Designing a nanobody against an EthD family reductase

The starting design is a 126-residue nanobody that lies across a helix of its target, an EthD family reductase, and runs its CDR3 loop along a neighbouring strand. All structures and binding effects here are model predictions, and experiments might show something different.

Target sequence: MAKLLVVYDQPTNKEGFDAHYFGTHIPLAEKLPNVKSVQANRVLGVQNSDLNPYLVVQIEFDNMEELNQNMGSPQGKELTADGKNLMEFISKPPTIMIVD

Starting nanobody: QVQLVESGGGLVQAGGSLRLSCAVSGRTSGIIVAGWFRQAPGKEREFVATIVWSSGSTLYADSVKGRFTISRDTAKNMVFLQMNSLKIEDTALYYCAVFRESSSGNPFVAEIRRYWGQGTQVTVSS

A model of the two together, with the target as the first chain:
Amino acid sequence: MAKLLVVYDQPTNKEGFDAHYFGTHIPLAEKLPNVKSVQANRVLGVQNSDLNPYLVVQIEFDNMEELNQNMGSPQGKELTADGKNLMEFISKPPTIMIVD
Amino acid sequence: QVQLVESGGGLVQAGGSLRLSCAVSGRTSGIIVAGWFRQAPGKEREFVATIVWSSGSTLYADSVKGRFTISRDTAKNMVFLQMNSLKIEDTALYYCAVFRESSSGNPFVAEIRRYWGQGTQVTVSS
């Protein structure tokens, strides 16, 4: 099992971020050919850290090979390209981690 | 549980207008975004419009800008889509959706889930 863990810091424009992310970005992630799940969590608090995250998203695939194939697909490229549209509402790109 | 029921679909001539409604029932607190999506036969579901629940800020797909208007009534938990200047390519099954954040008992996170309605058919004839 393989996951993308995507962490967005506090947006500069929360309203614009939410409208675009949930209206456009999540549906693009769900179009991935073999994505197992997309889970979003709003961060309400942080302990033992100076980090100020806003949203954490997990995109789950069956394995690392499926993750690579999905992200390299036309749908994966469309998803990645939409990240530029999100930059209008955030000050830096999200932190992206691959976890198992 | 959250349930969404769309209504207002039907047959309309090109250039005409139609107003879709979506009633949100069950647990209605915690809605952050509502939206409309559509799926034409043989195509994938596509984004039409979203509205931020608290502020009313909106976002539209390029194909519907200037023709469609999303709105909501937070007191009645309703979502609307006013569709004007309808085109044959607007023919689709239209789905209402809401994103709801809910407490999980963990004070550090709120879970965000999307709920779909059953869809309402819009058919635009020449």
């Amino acid at each position: 099992m393989a996951k993308l863990l995507v962490v967005y810091d506090q947006p500069t424009n929360k309203e614009g971020f939410d409208a675009h992310y949930f209206g456009t970005h999540i549906p693009l992630a769900e179009k991935l050919p073999n994505v197992k799940s997309v889970q979003a969590n709003r961060v309400l608090g942080v302990q033992n850290s100076d980090l100020n995250p806003y949203l954490v998203v997990q995109i789950e695939f069956d394995n690392m090979e499926e993750l690579n194939q999905n992200m390299g697909s036309p749908q994966g490229k469309e998803l990645t390209a939409d990240g530029k549209n999100l930059m209008e509402f955030i000050s830096k790109p999200p932190t992206i981690m691959i976890v198992d | 549980q959250v349930q969404l029921v769309e209504s207002g679909g039907g047959l309309v001539q090109a250039g005409g207008s139609l107003r879709l409604s979506c009633a949100v029932s069950g647990r209605t607190s915690g809605i952050i975004v509502a939206g409309w999506f559509r799926q034409a036969p043989g195509k994938e579901r596509e984004f039409v419009a979203t509205i931020v629940w608290s502020s009313g800020s909106t976002l539209y797909a390029d194909s519907v800008k200037g023709r469609f208007t999303i709105s909501r009534d937070t007191a009645k938990n309703m979502v609307f889509l006013q569709m004007n200047s309808l085109k044959i390519e607007d023919t689709a099954l239209y789905y209402c959706a809401v994103f709801r954040e809910s407490s999980s008992g963990n004070p550090f996170v709120a879970e965000i889930r999307r709920y779909w309605g059953q869809g309402t058919q819009v058919t635009v004839s020449s």

Residues are numbered sequentially along each chain, not by an antibody scheme. The binder's CDR2 meets the target helix around Glu15 and Ala19, while binder Ile32, Val33, Phe99 and Ile112 gather around target Phe22. In CDR3, Phe108, Ala110 and Ile112 form backbone hydrogen bonds with the target between Ala40 and Gly45. Binder Glu44, Glu101 and Arg114 form salt bridges with target Lys31, Arg42 and Glu30, respectively. This is our first working design, and each new design is made from, and compared with, the working design of the moment.

1. Would you expect swapping Val33 to Leu, Thr50 to Ser and Ser57 to Asn to help this binder engage the target? Prediction: No, it should hinder engagement greatly. Leu33 keeps target Phe22 but shifts from Asp18 to Ala19. Ser50 loses threonine's hydrogen bond to the target's Ala19 backbone and its contact with Gly23. Asn57 gains a hydrogen bond to target Glu15, apparently too little compensation, though we cannot separate the three effects.

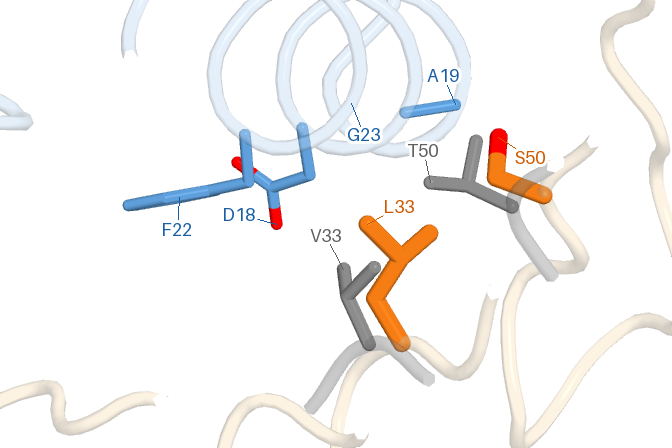
Val33 to Leu and Thr50 to Ser near target Asp18, Ala19, Phe22 and Gly23, with old side chains gray, new ones orange and target residues blue. Each close-up shows one of several predicted models, with close polar atoms joined by dashes; the description keeps to bonds found in a majority of the models.

2. Is Ala110 to Asp, in CDR3, favourable or unfavourable for binding? Prediction: Neither; it looks neutral in the model. Aspartate keeps the backbone pairing with target Arg42 and the contact with Leu44, and adds a backbone hydrogen bond to Asn41. This position seems to work mainly through its main chain. We keep alanine.

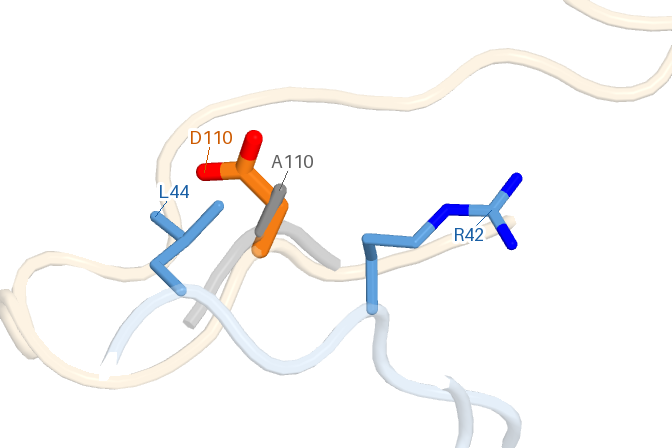
Ala110 to Asp beside target Arg42 and Leu44.

3. What happens to affinity when Val33 to Ile, Phe108 to Ile and Val109 to Pro are introduced? Prediction: Computed affinity falls sharply. The binder cannot be placed reliably, so its new contacts are unknown. Removing the ring that lies against target Gly45, Val46 and Gln47 could be costly, as could a proline between two backbone-pairing residues, but both are conjecture.

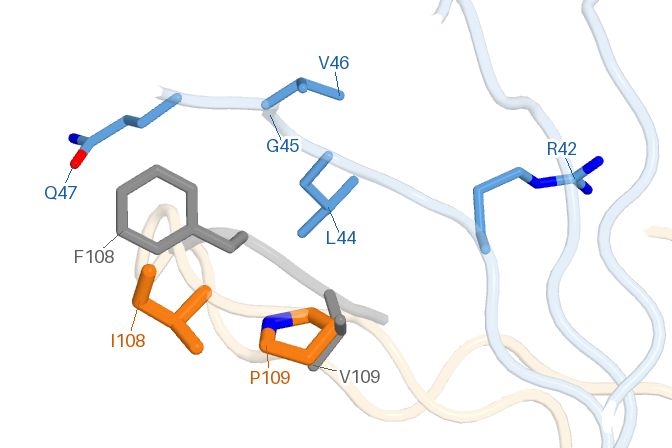
Phe108 to Ile and Val109 to Pro with target Arg42 and Leu44 through Gln47.

4. Should Val52 to Ile, in CDR2, help the binder engage? Prediction: No, modelled engagement seems unaffected. Both side chains rest on target Glu15 and Ala19. Binder Ser57 gains a hydrogen bond to that glutamate, while binder Val33 and Thr50 lose contact with target Phe22 and Gly23, respectively. The changes may roughly cancel, and valine stays.

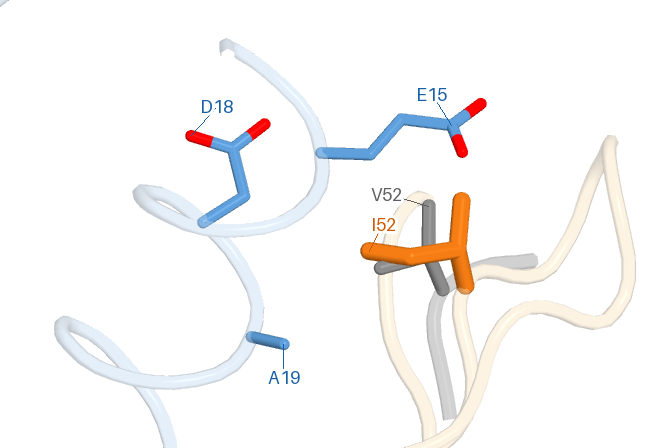
Val52 to Ile near target Glu15, Asp18 and Ala19.

5. Is Leu59 to Gly favourable or unfavourable? Prediction: Unfavourable for modelled binding. This CDR2 leucine covers target Ala19 and His20, whereas glycine makes no lasting contact. Binder Thr50 also loses its hydrogen bond to target Ala19 and its contact with Gly23, suggesting that removing the side chain altogether unsettles the surrounding patch.

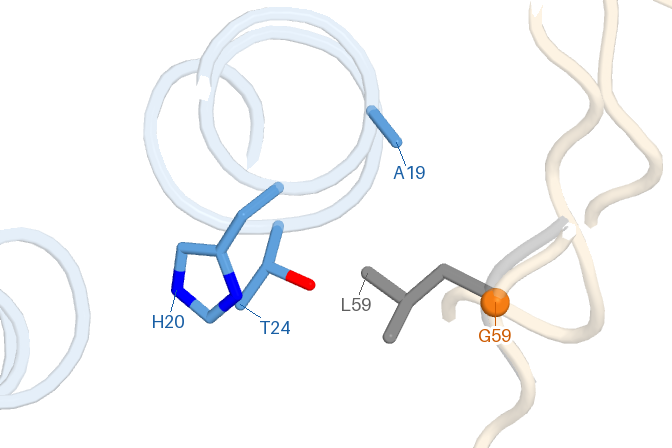
Leu59 to Gly beside target Ala19, His20 and Thr24.

6. How does affinity respond to Val52 to Ile, Ser57 to Asp and Leu59 to Phe together? Prediction: It is expected to fall. Ile52 keeps valine's partners, but Asp57 brings a negative charge close to target Glu15, and Phe59 touches target Gly16 and Ala19 instead of Ala19 and His20. The two contacts lost in design 4 go again, along with binder Thr50's hydrogen bond. Since Ile52 alone is neutral, suspicion falls on charge repulsion or the bulky ring.

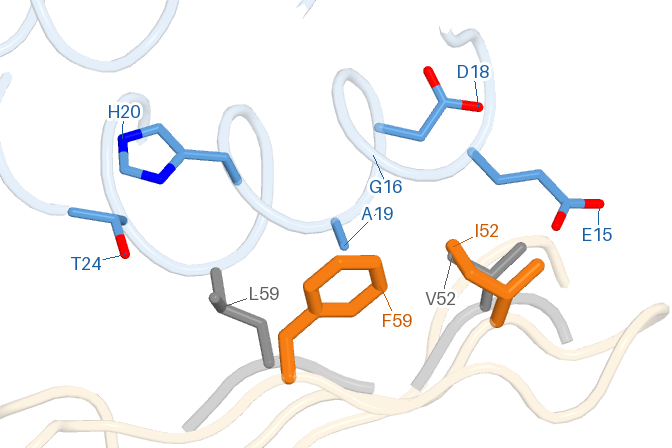
Leu59 to Phe and Val52 to Ile near target Glu15, Gly16, Ala19 and His20.

7. Would you expect Val52 to Phe to help engagement? Prediction: No, it should hinder it severely. Valine fits against target Glu15 and Ala19, but with phenylalanine no dependable binding arrangement emerges. Given that isoleucine is tolerated, the space probably admits one extra carbon but not an aromatic ring.

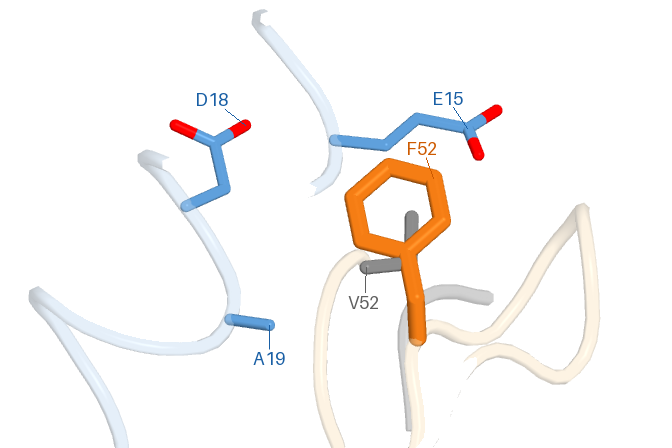
Val52 to Phe with target Glu15, Asp18 and Ala19.

8. Would you call Phe108 to Ser favourable or unfavourable for binding? Prediction: Strongly unfavourable in the model. Serine preserves the backbone hydrogen bonds with target Leu44 and Gly45 but loses the ring's packing across Gly45, Val46 and Gln47. Backbone pairing alone appears insufficient here, with the target loop needing a broad side chain to cover it.

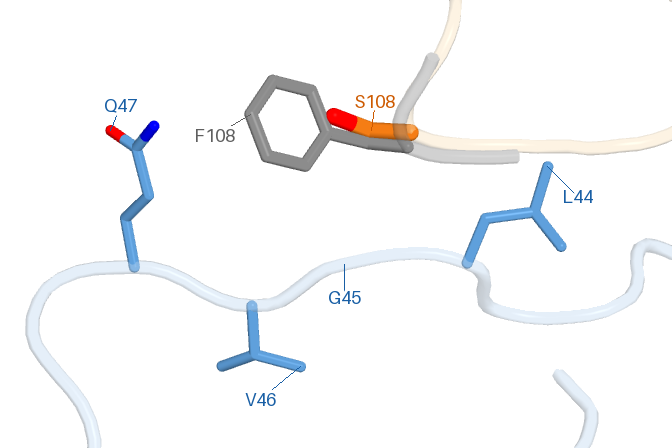
Phe108 to Ser beside target Leu44, Gly45, Val46 and Gln47.

9. What happens to affinity when Ser57 to Thr is introduced into CDR2? Prediction: Computed affinity rises. Serine only grazes target Glu15, whereas threonine settles against it. The added methyl group plausibly covers some of the glutamate's nonpolar stem while a hydroxyl remains available. This becomes the working design.

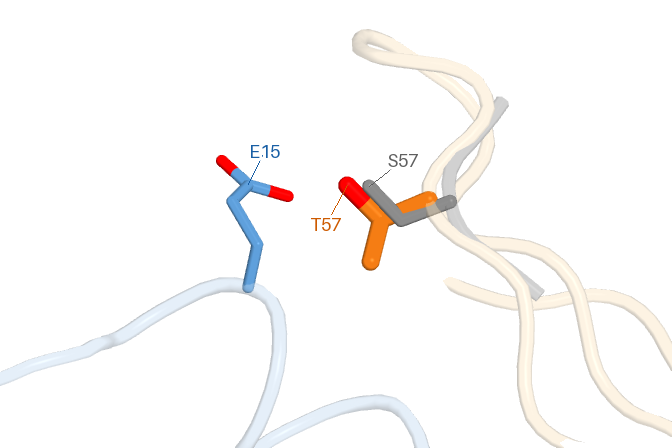
Ser57 to Thr next to target Glu15.

10. Do you expect Phe99 to Ile, in CDR3, to help the binder engage? Prediction: No, it should hinder engagement. Isoleucine still touches target Phe22, and binder Ala110 and Ile112 even gain contacts with target Asn41, so the contacts alone do not explain the result. Perhaps two aromatic rings fit together better than a ring and a branched chain.

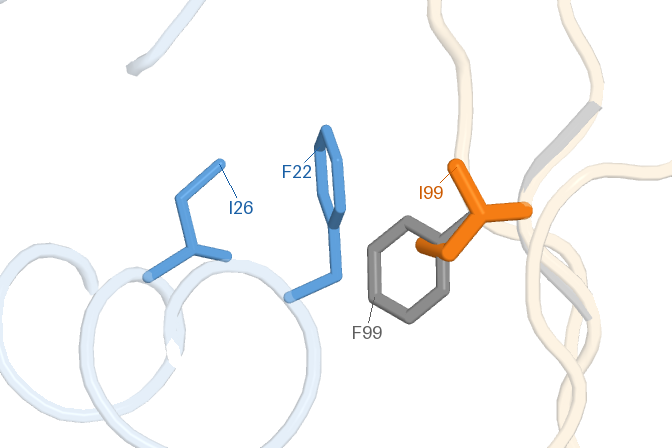
Phe99 to Ile near target Phe22 and Ile26.

11. Are Thr50 to Phe, Leu59 to Ser and Phe108 to Pro, taken together, favourable or unfavourable? Prediction: Very unfavourable for modelled binding. There is no trustworthy placement from which to read new contacts. The swaps remove the hydroxyl that bonds to target Ala19, the leucine over Ala19 and His20, and the ring on the target loop; proline also lacks a backbone NH to donate. Any of these could contribute.

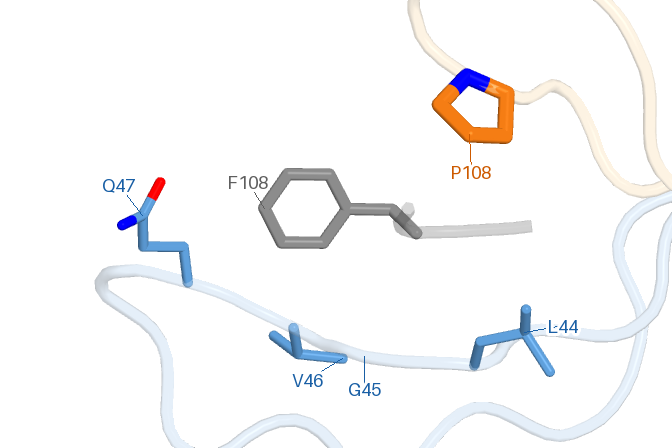
Phe108 to Pro, laid onto the working design's pose, with target Leu44 through Gln47.

12. What does Arg114 to Ile do to affinity? Prediction: Affinity is expected to fall. This CDR3 arginine forms a salt bridge with target Glu30, which the short, uncharged isoleucine scarcely reaches. Binder Ala110 gains a backbone hydrogen bond to target Asn41, but that does not seem to replace the charge pair.

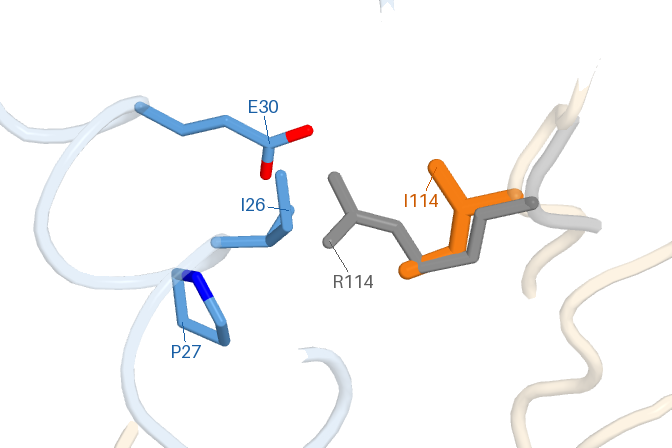
Arg114 to Ile near target Ile26, Pro27 and Glu30.

13. Would you expect Ser54 to Glu, in CDR2, to help engagement? Prediction: No, modelled engagement stays about the same. Serine merely brushes target Glu15, and glutamate finds no stable partner, perhaps avoiding repulsion by facing solvent. The bond from binder Ala110 to target Asn41 appears again, without evident benefit. The working design keeps serine.

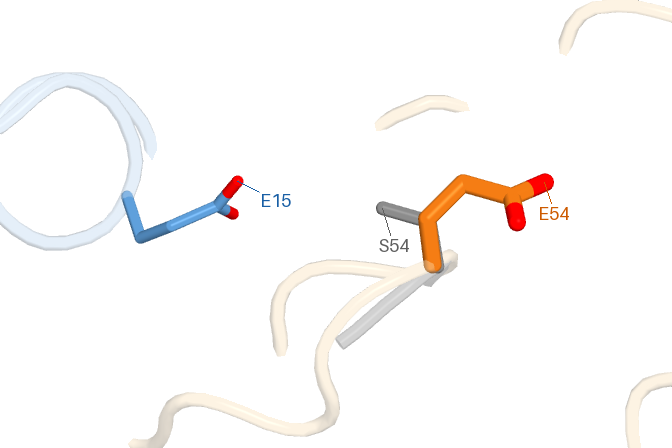
Ser54 to Glu with target Glu15.

14. Is the combination of Pro107 to Ile, Phe108 to Tyr and Ala110 to Glu favourable or unfavourable? Prediction: Unfavourable for computed binding. Position 107 hardly meets target Leu44 either way. Tyr108 keeps the backbone bonds and adds a hydrogen bond to target Gln47, but loses Val46. Glu110 makes the same contacts as the aspartate in design 2. The lost packing may matter, although no swap is tested alone.

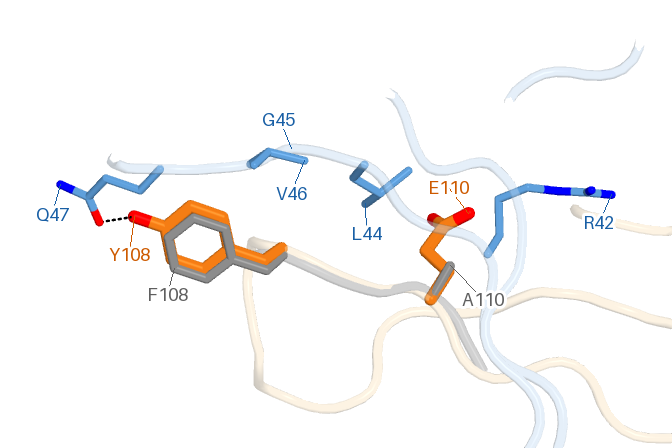
Phe108 to Tyr and Ala110 to Glu beside target Arg42 and Leu44 through Gln47.

15. What happens to affinity with Val109 to Leu in CDR3? Prediction: Modelled affinity rises. In the working design, valine rests on target Asn41; the longer leucine also reaches Val43. Binder Ala110 bonds to target Asn41 too, but since that occurs in neutral and poorer designs, the added hydrophobic contact is the likelier cause. Leu109 joins Thr57 in the working design.

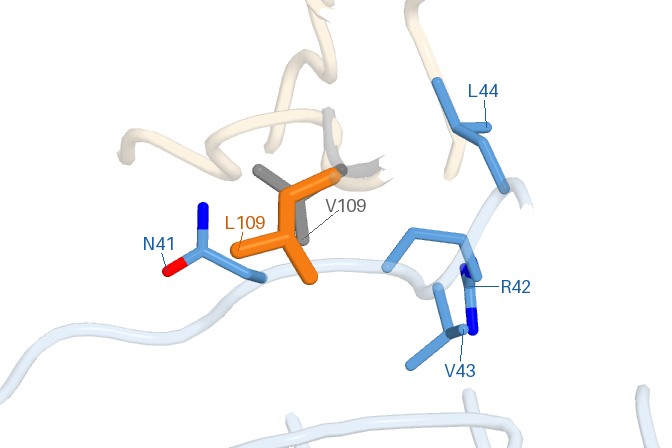
Val109 to Leu along target Asn41, Arg42, Val43 and Leu44.

16. Should Phe108 to Val help this binder engage the target? Prediction: No, it is expected to hinder engagement. Like serine, valine retains the backbone bonds with target Leu44 and Gly45 but gives up the packing from Gly45 to Gln47. Being hydrophobic is apparently not enough without the ring's reach.

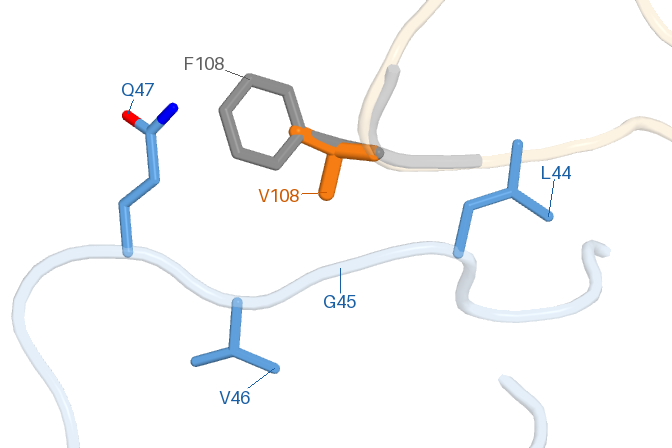
Phe108 to Val beside target Leu44, Gly45, Val46 and Gln47.

17. Is Leu109 to Asn favourable or unfavourable for binding? Prediction: Unfavourable in the model. Asparagine stays against target Asn41 and hydrogen-bonds to it, but lets go of Val43. Binder Glu111 gains contact with target Gln39, while binder Phe108 loses target Val46 and binder Ala110 loses its bond to target Asn41. A polar contact seems a poor trade for hydrophobic packing here.

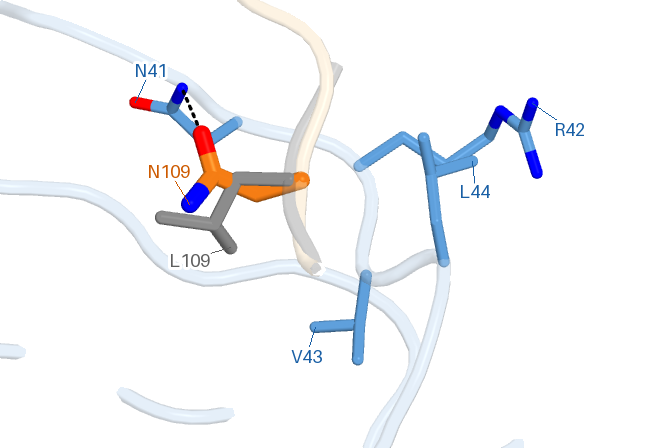
Leu109 to Asn along target Asn41, Arg42, Val43 and Leu44.

18. What happens to affinity when Ser55 to Gly, Leu59 to Ala and Ser102 to Glu are introduced? Prediction: Computed affinity rises. Gly55 replaces serine's packing against target Glu15 with a backbone hydrogen bond, and binder Thr57 now bonds to that glutamate through both backbone and side chain. Ala59 gives up target His20 but keeps Ala19, against which binder Thr50 now also packs. Position 102 in CDR3 has no lasting target contact before or after, and binder Ala110 loses its bond to target Asn41. A closer CDR2 fit may explain the gain, though no single swap can claim it. All three are carried forward.

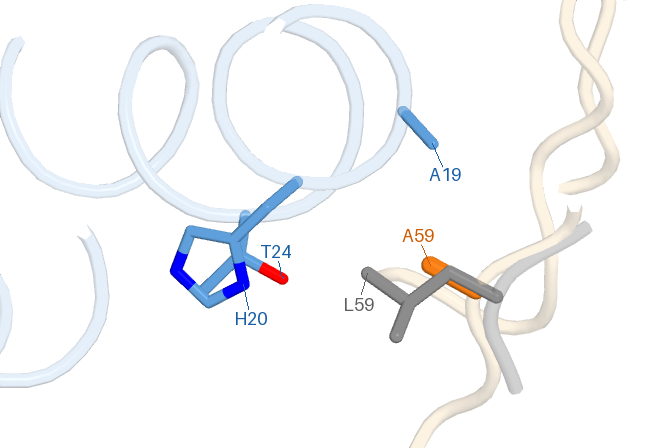
Leu59 to Ala beside target Ala19, His20 and Thr24.

Design 18 is the best overall, carrying Ser55 to Gly, Ser57 to Thr, Leu59 to Ala, Ser102 to Glu and Val109 to Leu. It is predicted to bind far better than the starting design, and its interface is modelled with confidence.

Final nanobody: QVQLVESGGGLVQAGGSLRLSCAVSGRTSGIIVAGWFRQAPGKEREFVATIVWSGGTTAYADSVKGRFTISRDTAKNMVFLQMNSLKIEDTALYYCAVFREESSGNPFLAEIRRYWGQGTQVTVSS

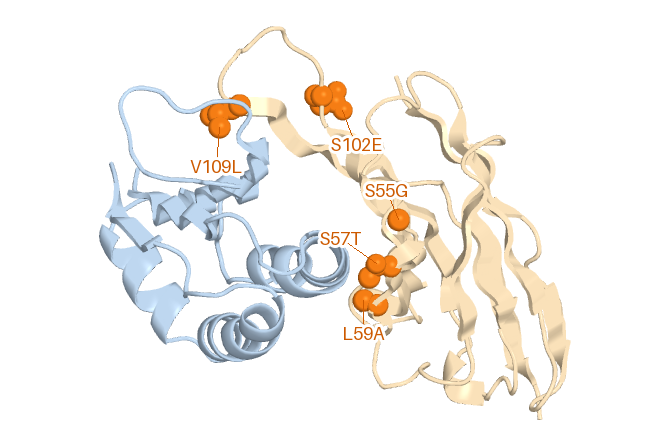
The whole final complex, with the target pale blue, the binder pale orange and side chains that differ from the start as orange spheres.

So what does this target want from a binder? Along its strand and loop, the predictions favour backbone pairing through binder positions 108, 110 and 112, supported by hydrophobic side chains: phenylalanine at 108 to cover target Gly45 through Gln47, and leucine at 109 to reach target Val43. Position 110 accepts alanine or aspartate.

On the helix, they favour an aromatic ring at binder position 99 against target Phe22 and a positive charge at 114 opposite target Glu30. Around target Glu15 and Ala19, they favour a compact CDR2, with threonine at 50 and 57, valine or isoleucine at 52, and leucine or alanine at 59. The support for Thr50, Gly55 and Ala59 comes only from contacts and combined swaps.

The predictions argue against a ring at binder position 52, glycine at 59, small side chains at 108, asparagine at 109 and, less certainly, a negative charge at 57. An extra hydrogen bond is generally not expected to make up for losing the packing at 108 or 109, or the salt bridge at 114.